# Nanobody replacements against an Arm DNA-binding domain-containing protein from Bacteroidales

Target sequence: MKSTFRILFLARWELQKENGQVPLCVRITIDGERVKFSLKSEVSGKIWDPKSGRAKGQTKEALQLNRYLDSIKGQMITHYHRLCEANEVVTATMVRDAFLGTDVKNNTSLLCSRNSTTGKKNLSALTWPSLHSTNMT

Starting nanobody, numbered sequentially rather than by an antibody scheme: QVKLEESGGGLVQAGRSLRLSCAASEHLDSFDNLGWFRQAPGKERESVAVIDVKDGSTSYADSVKGRFTISRDNAKKTLYLQMNSLKPEDTAVYYCAAFDDTKPEPASWGQGTQVTVSS

All structures and outcomes here are model predictions, untested by experiment.

## V50T, S57R and P104L

What happens when the binder takes V50T and S57R in CDR2 and P104L in CDR3?

Result: The variant is predicted to bind much more weakly than the starting design, which remains the incumbent. Originally, V50 rests against target E14 and L15, P104 meets target W13, and S57 has no stable partner. The variant cannot be placed reliably, so its contacts are unknown.

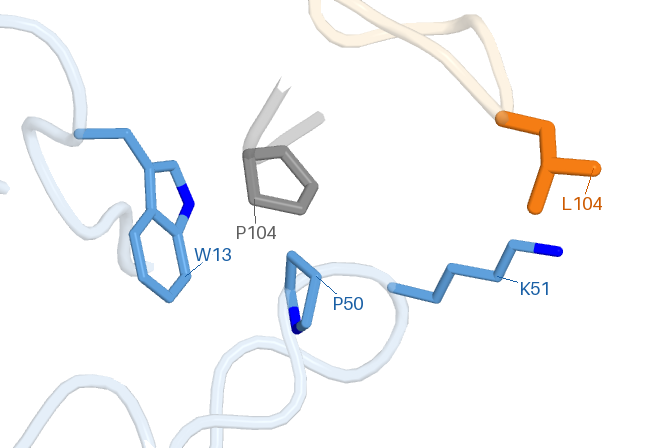
P104L overlaid on the incumbent's pose near target W13, P50 and K51, with the old side chain gray, the new one orange and target residues blue. The close-ups each come from a single predicted structure, whose polar contacts are dashed; the description keeps to bonds found in a majority of the models.

## D32T and F99I

How does the binder respond to D32T in CDR1 and F99I in CDR3?

Result: A much weaker binder is expected, and the incumbent stays. Threonine lacks the charge that pairs D32 with target R34, while isoleucine removes the ring lying against target E14. No dependable pose emerges, and either loss could matter.

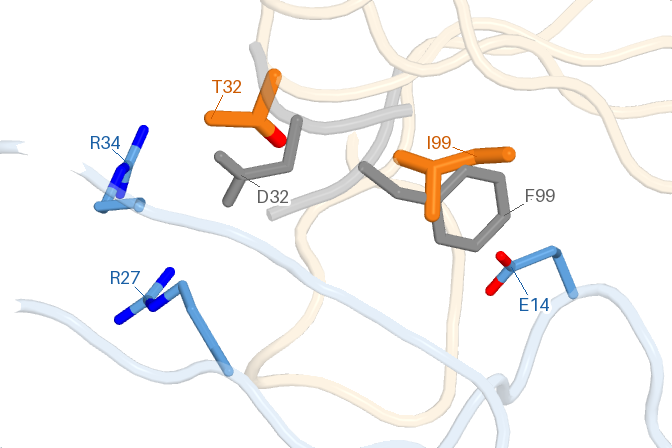
F99I and D32T with target E14, R27 and R34.

## D32E, D52E and S59K

What follows from lengthening two acids, D32E and D52E, alongside S59K?

Result: Predicted binding is far weaker, so none is kept. In the incumbent, D32 and D52 form salt bridges with target R34 and K36 respectively, and S59 touches target L15. The new pose is uncertain, but longer acids may fit poorly, or lysine may be unwelcome on this basic surface.

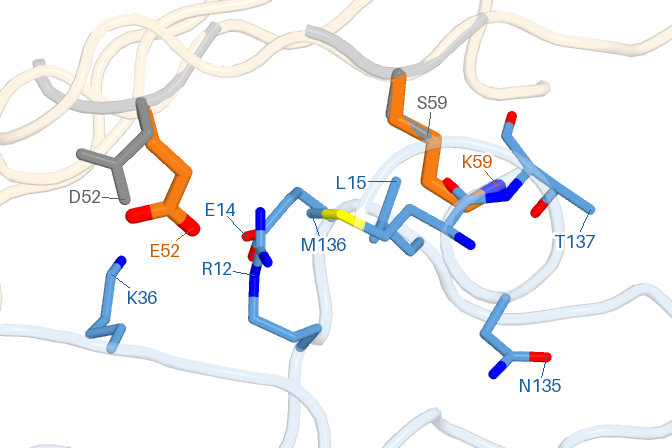
S59K and D52E overlaid on the incumbent's pose, near target R12, E14, L15 and K36.

## D32T, N33K and S59E

What does redistributing charge through D32T, N33K and S59E do?

Result: This variant is expected to bind much more weakly and is dropped. Its placement is unresolved. Binder N33 originally hydrogen-bonds to target E14 and K36, and a lysine there might repel K36. The other replacements remove the charge facing target R34 and put an acid by target L15.

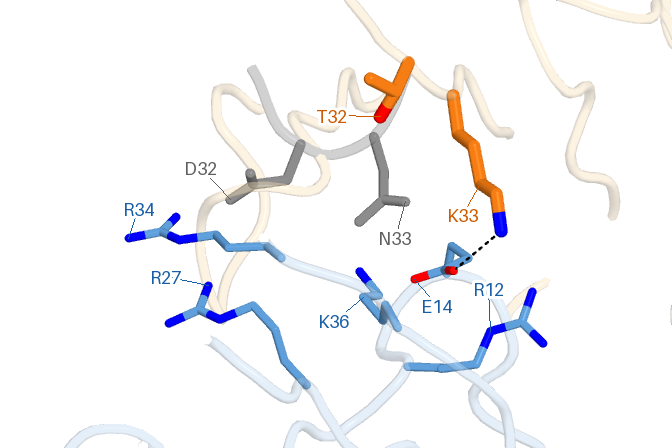
N33K and D32T with target R12, E14, R27, R34 and K36.

## S59A and D101S

How do the smaller side chains of S59A and D101S fare?

Result: The prediction is a far weaker binder, leaving the incumbent in place. Binder D101 lies against target L10 and forms salt bridges with target R27 and K36, which serine cannot do. That seems costlier than trimming S59 beside target L15, although no trustworthy pose confirms it.

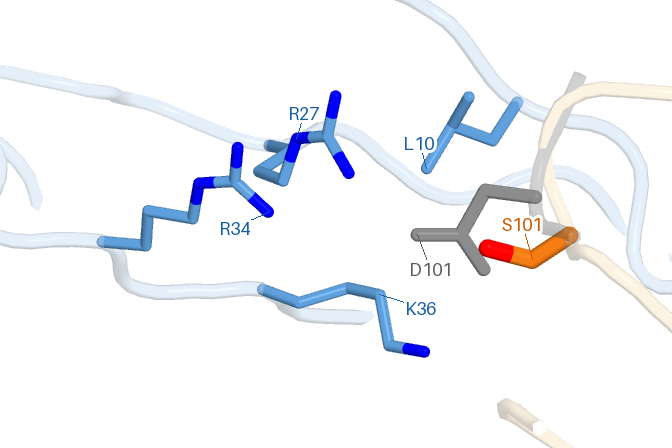
D101S with target L10, R27, R34 and K36.

## K54R, T102F and P104S

What comes of combining K54R in CDR2 with T102F and P104S in CDR3?

Result: The variant is predicted to bind more weakly and is set aside. R54 keeps a positive charge near target R34 but loses lysine's packing there. F102 settles against target L8, L10 and R27, which threonine only grazes. S104 still meets target W13, now joined by binder F99. These added contacts do not explain the decline.

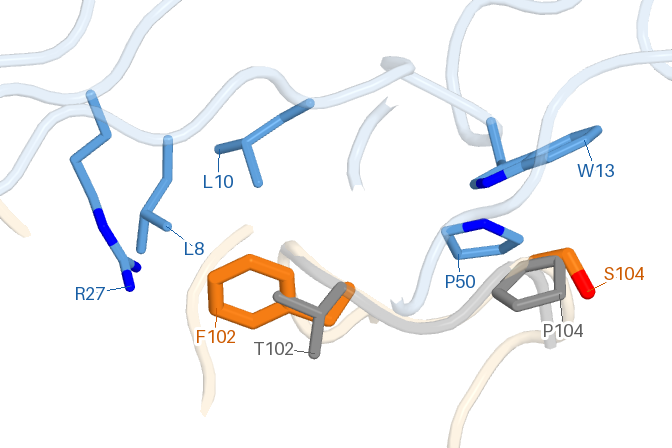
T102F and P104S with target L8, L10, W13, R27 and P50.

## K54R and F99W

What if K54R is paired with F99W instead?

Result: A stronger binder is expected, and this variant becomes the incumbent. R54, like lysine, lies against the similarly charged target R34. W99 covers target W13 as well as E14, so its larger ring plausibly helps, though it is not tested alone.

The pose shifts: binder D32 gains a salt bridge to target R27, and framework F37 reaches target W13. At target E14, binder N33 loses contact and S47 trades a backbone hydrogen bond for packing.

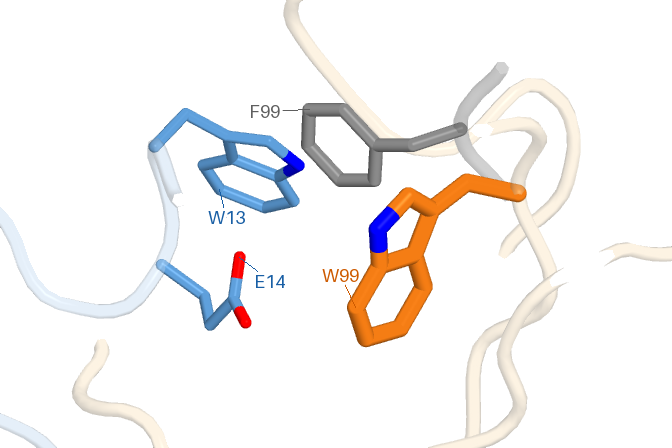
F99W with target W13 and E14.

## D32V, D52G and S57R

How does the new incumbent take D32V, D52G and S57R?

Result: Binding is predicted to be much weaker, and the replacements are discarded. The acids pairing with target R27, R34 and K36 through positions 32 and 52 disappear, and the previously unengaged position 57 turns positive. Poorer charge matching is a likely cause, but the pose is undetermined.

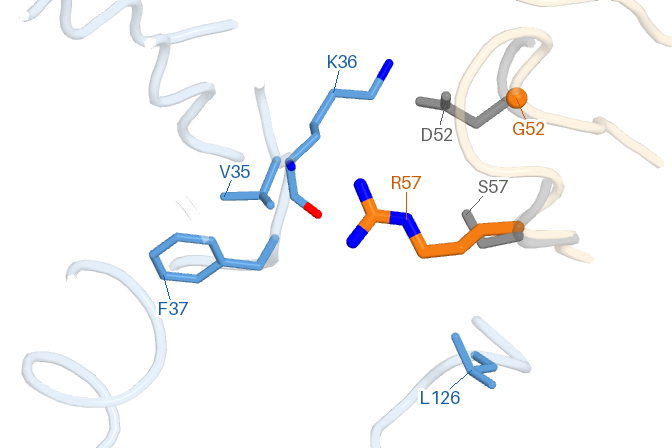
S57R and D52G overlaid on the incumbent's pose, near target V35, K36, F37 and L126.

## D101E, K103Y and E105G

What is the effect of D101E, K103Y and E105G, all in CDR3?

Result: The variant is expected to be a far weaker binder, so the incumbent holds. Binder K103 and E105 only brush target W13, whereas D101 bridges target R27 and K36. That site may need aspartate's shorter reach, a tentative reading without a credible new pose.

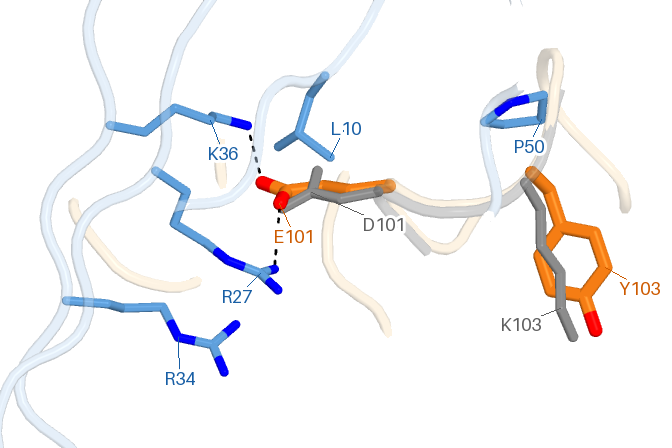
D101E and K103Y with target L10, R27, R34, K36 and P50.

## T58D and S59A

What do the adjacent CDR2 replacements T58D and S59A bring?

Result: Weaker binding is predicted, and neither is retained. Position 58 has no lasting contact before or after. As the pose shifts, position 59 exchanges a glancing contact with target R12 for packing against target W128, and binder S47 regains its hydrogen bond to the target E14 backbone. The contacts offer no clear cause.

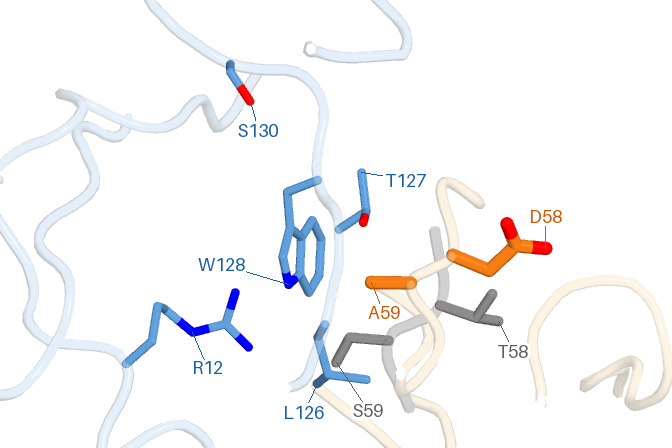
S59A and T58D with target residues including R12 and W128.

## R54Y, K103E and P106A

How does the binder fare with R54Y, K103E and P106A?

Result: It is predicted to bind more tightly, and all three replacements enter the incumbent. In a different pose, Y54 lies against target R34 without charge repulsion and hydrogen-bonds to the backbone of target G32 and R34. Where K103 skims target W13, E103 contacts target K51 and forms a salt bridge with it. A106 gives up proline's contact with target W13.

Shedding positive charge probably suits this basic surface, but the individual contributions cannot be separated.

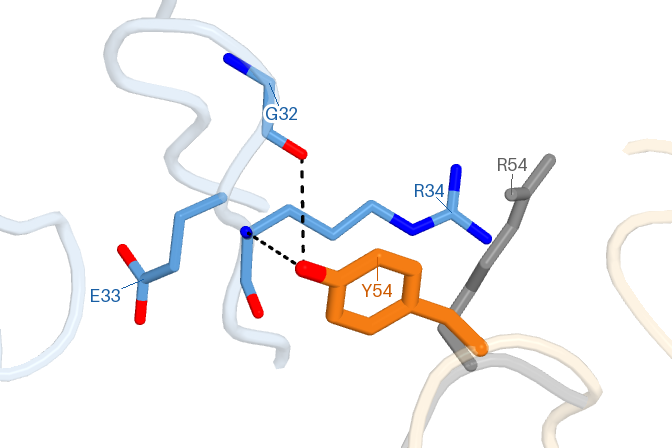
R54Y with target G32, E33 and R34.

## N33D and A107N

What happens with N33D in CDR1 and A107N in CDR3?

Result: A much weaker binder is expected, so the incumbent stands. The pose shifts, and position 33's hydrogen bond to target K36 becomes a salt bridge, while position 107 remains unengaged. This does not account for the drop. One possibility is crowding of negative charge, since binder D52 and D101 already pair with that lysine.

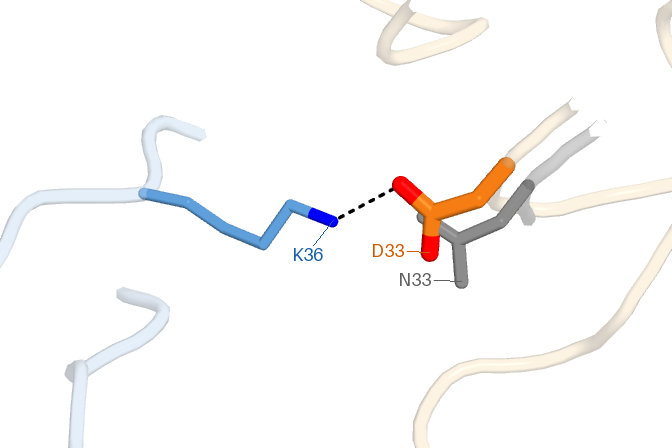
N33D with target K36.

## V50N, T102W and A107Y

What do polar V50N and aromatic T102W and A107Y do together?

Result: The variant is predicted to bind far more weakly and is not adopted. W102 meets target L8, as threonine does. N50, like valine, grazes target E14 and also brushes target R12, while Y107 gains a faint contact with E14. In the shifted pose, binder Y54 reaches target E33, but E103 loses its packing and salt bridge with target K51. That loss may contribute without being the whole cause.

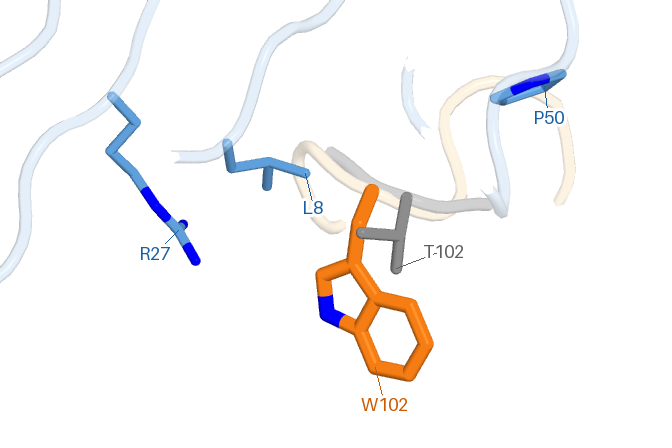
T102W with target L8, R27 and P50.

## Y54R, W99Y and D101Y

Where do Y54R, W99Y and D101Y lead?

Result: Much weaker binding is predicted, and the incumbent is unchanged. Arginine restores positive charge beside target R34, Y99 offers target W13 a smaller ring, and Y101 cannot form salt bridges with target R27 and K36. Any of these might hurt, and the variant has no reliable placement to distinguish them.

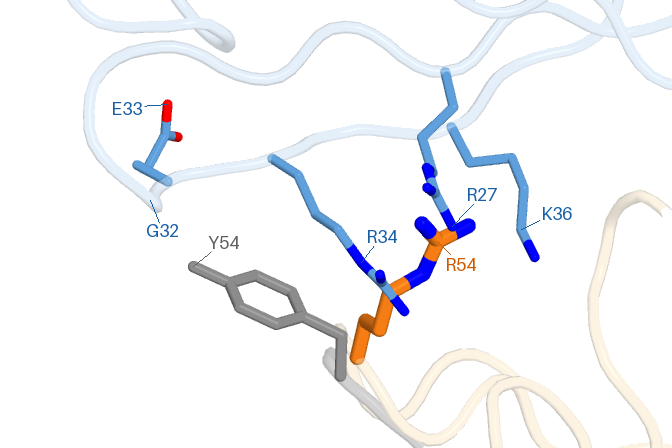
Y54R overlaid on the incumbent's pose, near target R27, G32, E33, R34 and K36.

## N33D, D52Q and W99H

What if N33D comes with D52Q and W99H?

Result: This combination is expected to be a much weaker binder and is left behind. Around target K36, it moves an acid from binder position 52 to 33, while histidine shrinks the surface available to target W13. With the pose unresolved and position 99 also altered, it does not cleanly test charge crowding.

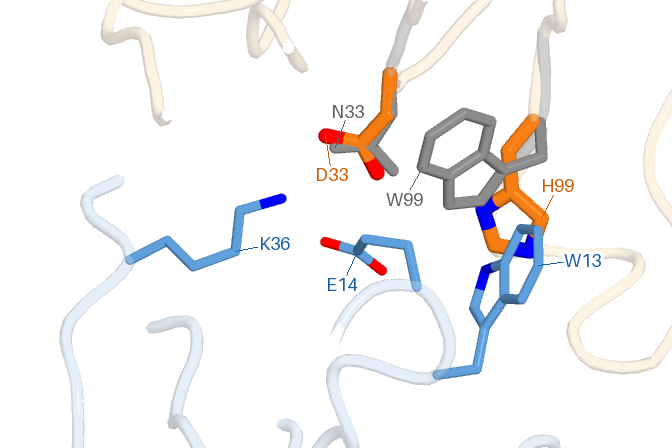
W99H and N33D overlaid on the incumbent's pose, near target W13, E14 and K36.

## V50I, S59D and T102V

How do V50I, S59D and T102V compare with the incumbent?

Result: Predicted binding is about the same, and the incumbent is kept. I50 sits more fully against target E14, D59 turns a hydrogen bond with target R12 into a salt bridge, and V102 preserves the contact with target L8. The pose shifts and binder E103 parts from target K51, so gains and losses may cancel.

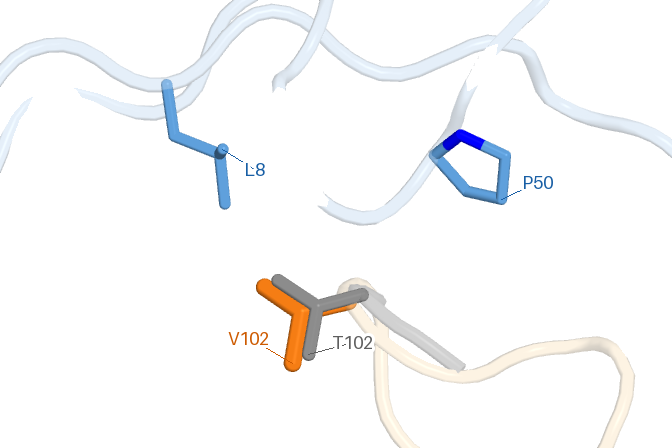
T102V with target L8 and P50.

## N33I, Y54E and D101N

What is the outcome of N33I, Y54E and D101N?

Result: The variant is predicted to bind much more weakly and is not carried forward. Isoleucine cannot make N33's hydrogen bond to target K36, and N101 lacks the charge for target R27 and K36. E54 might attract target R34 but sacrifices the ring lying against it. No convincing pose shows which matters most.

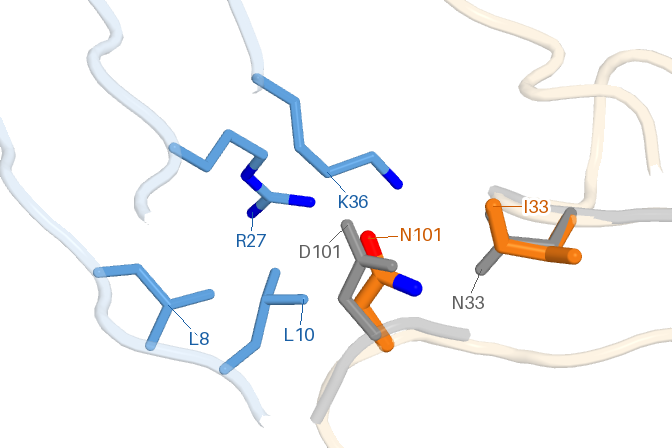
D101N and N33I overlaid on the incumbent's pose, near target L8, L10, R27 and K36.

## K54Y, F99W, K103E and P106A

The best design overall carries these four replacements relative to the start and is expected to be a far stronger binder. Its interface is modelled with moderate confidence.

Final sequence: QVKLEESGGGLVQAGRSLRLSCAASEHLDSFDNLGWFRQAPGKERESVAVIDVYDGSTSYADSVKGRFTISRDNAKKTLYLQMNSLKPEDTAVYYCAAWDDTEPEAASWGQGTQVTVSS

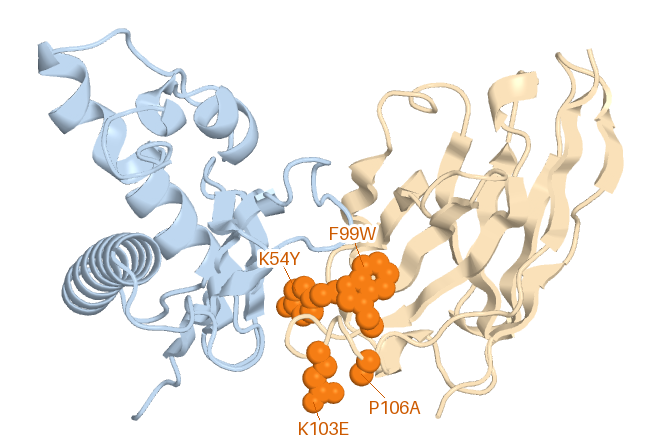
The whole final complex, with the target pale blue, the binder pale orange and side chains that differ from the start as orange spheres.

## What this target wants from a binder

The predictions favor short acids at binder positions 32, 52 and 101, facing target R27, R34 and K36, with neutral N33 hydrogen-bonding alongside. They also favor tyrosine at 54, against target R34 and the nearby backbone, and a large aromatic at 99, which joins binder F37, P104 and W109 around target W13. Framework F37 and S47 hold target E14.

The edges appear more flexible. Binder E103 pairs with target K51, though one variant loses that bridge at no net predicted cost. Serine or aspartate at 59 can meet target R12, and threonine or valine at 102 can meet target L8.

The predictions argue against removing or lengthening the central aspartates, adding positive charge near the basic patch, placing an acid at 33, shrinking residue 99 or putting bulky aromatics at 102. Because every variant combines replacements, each of these preferences remains an inference.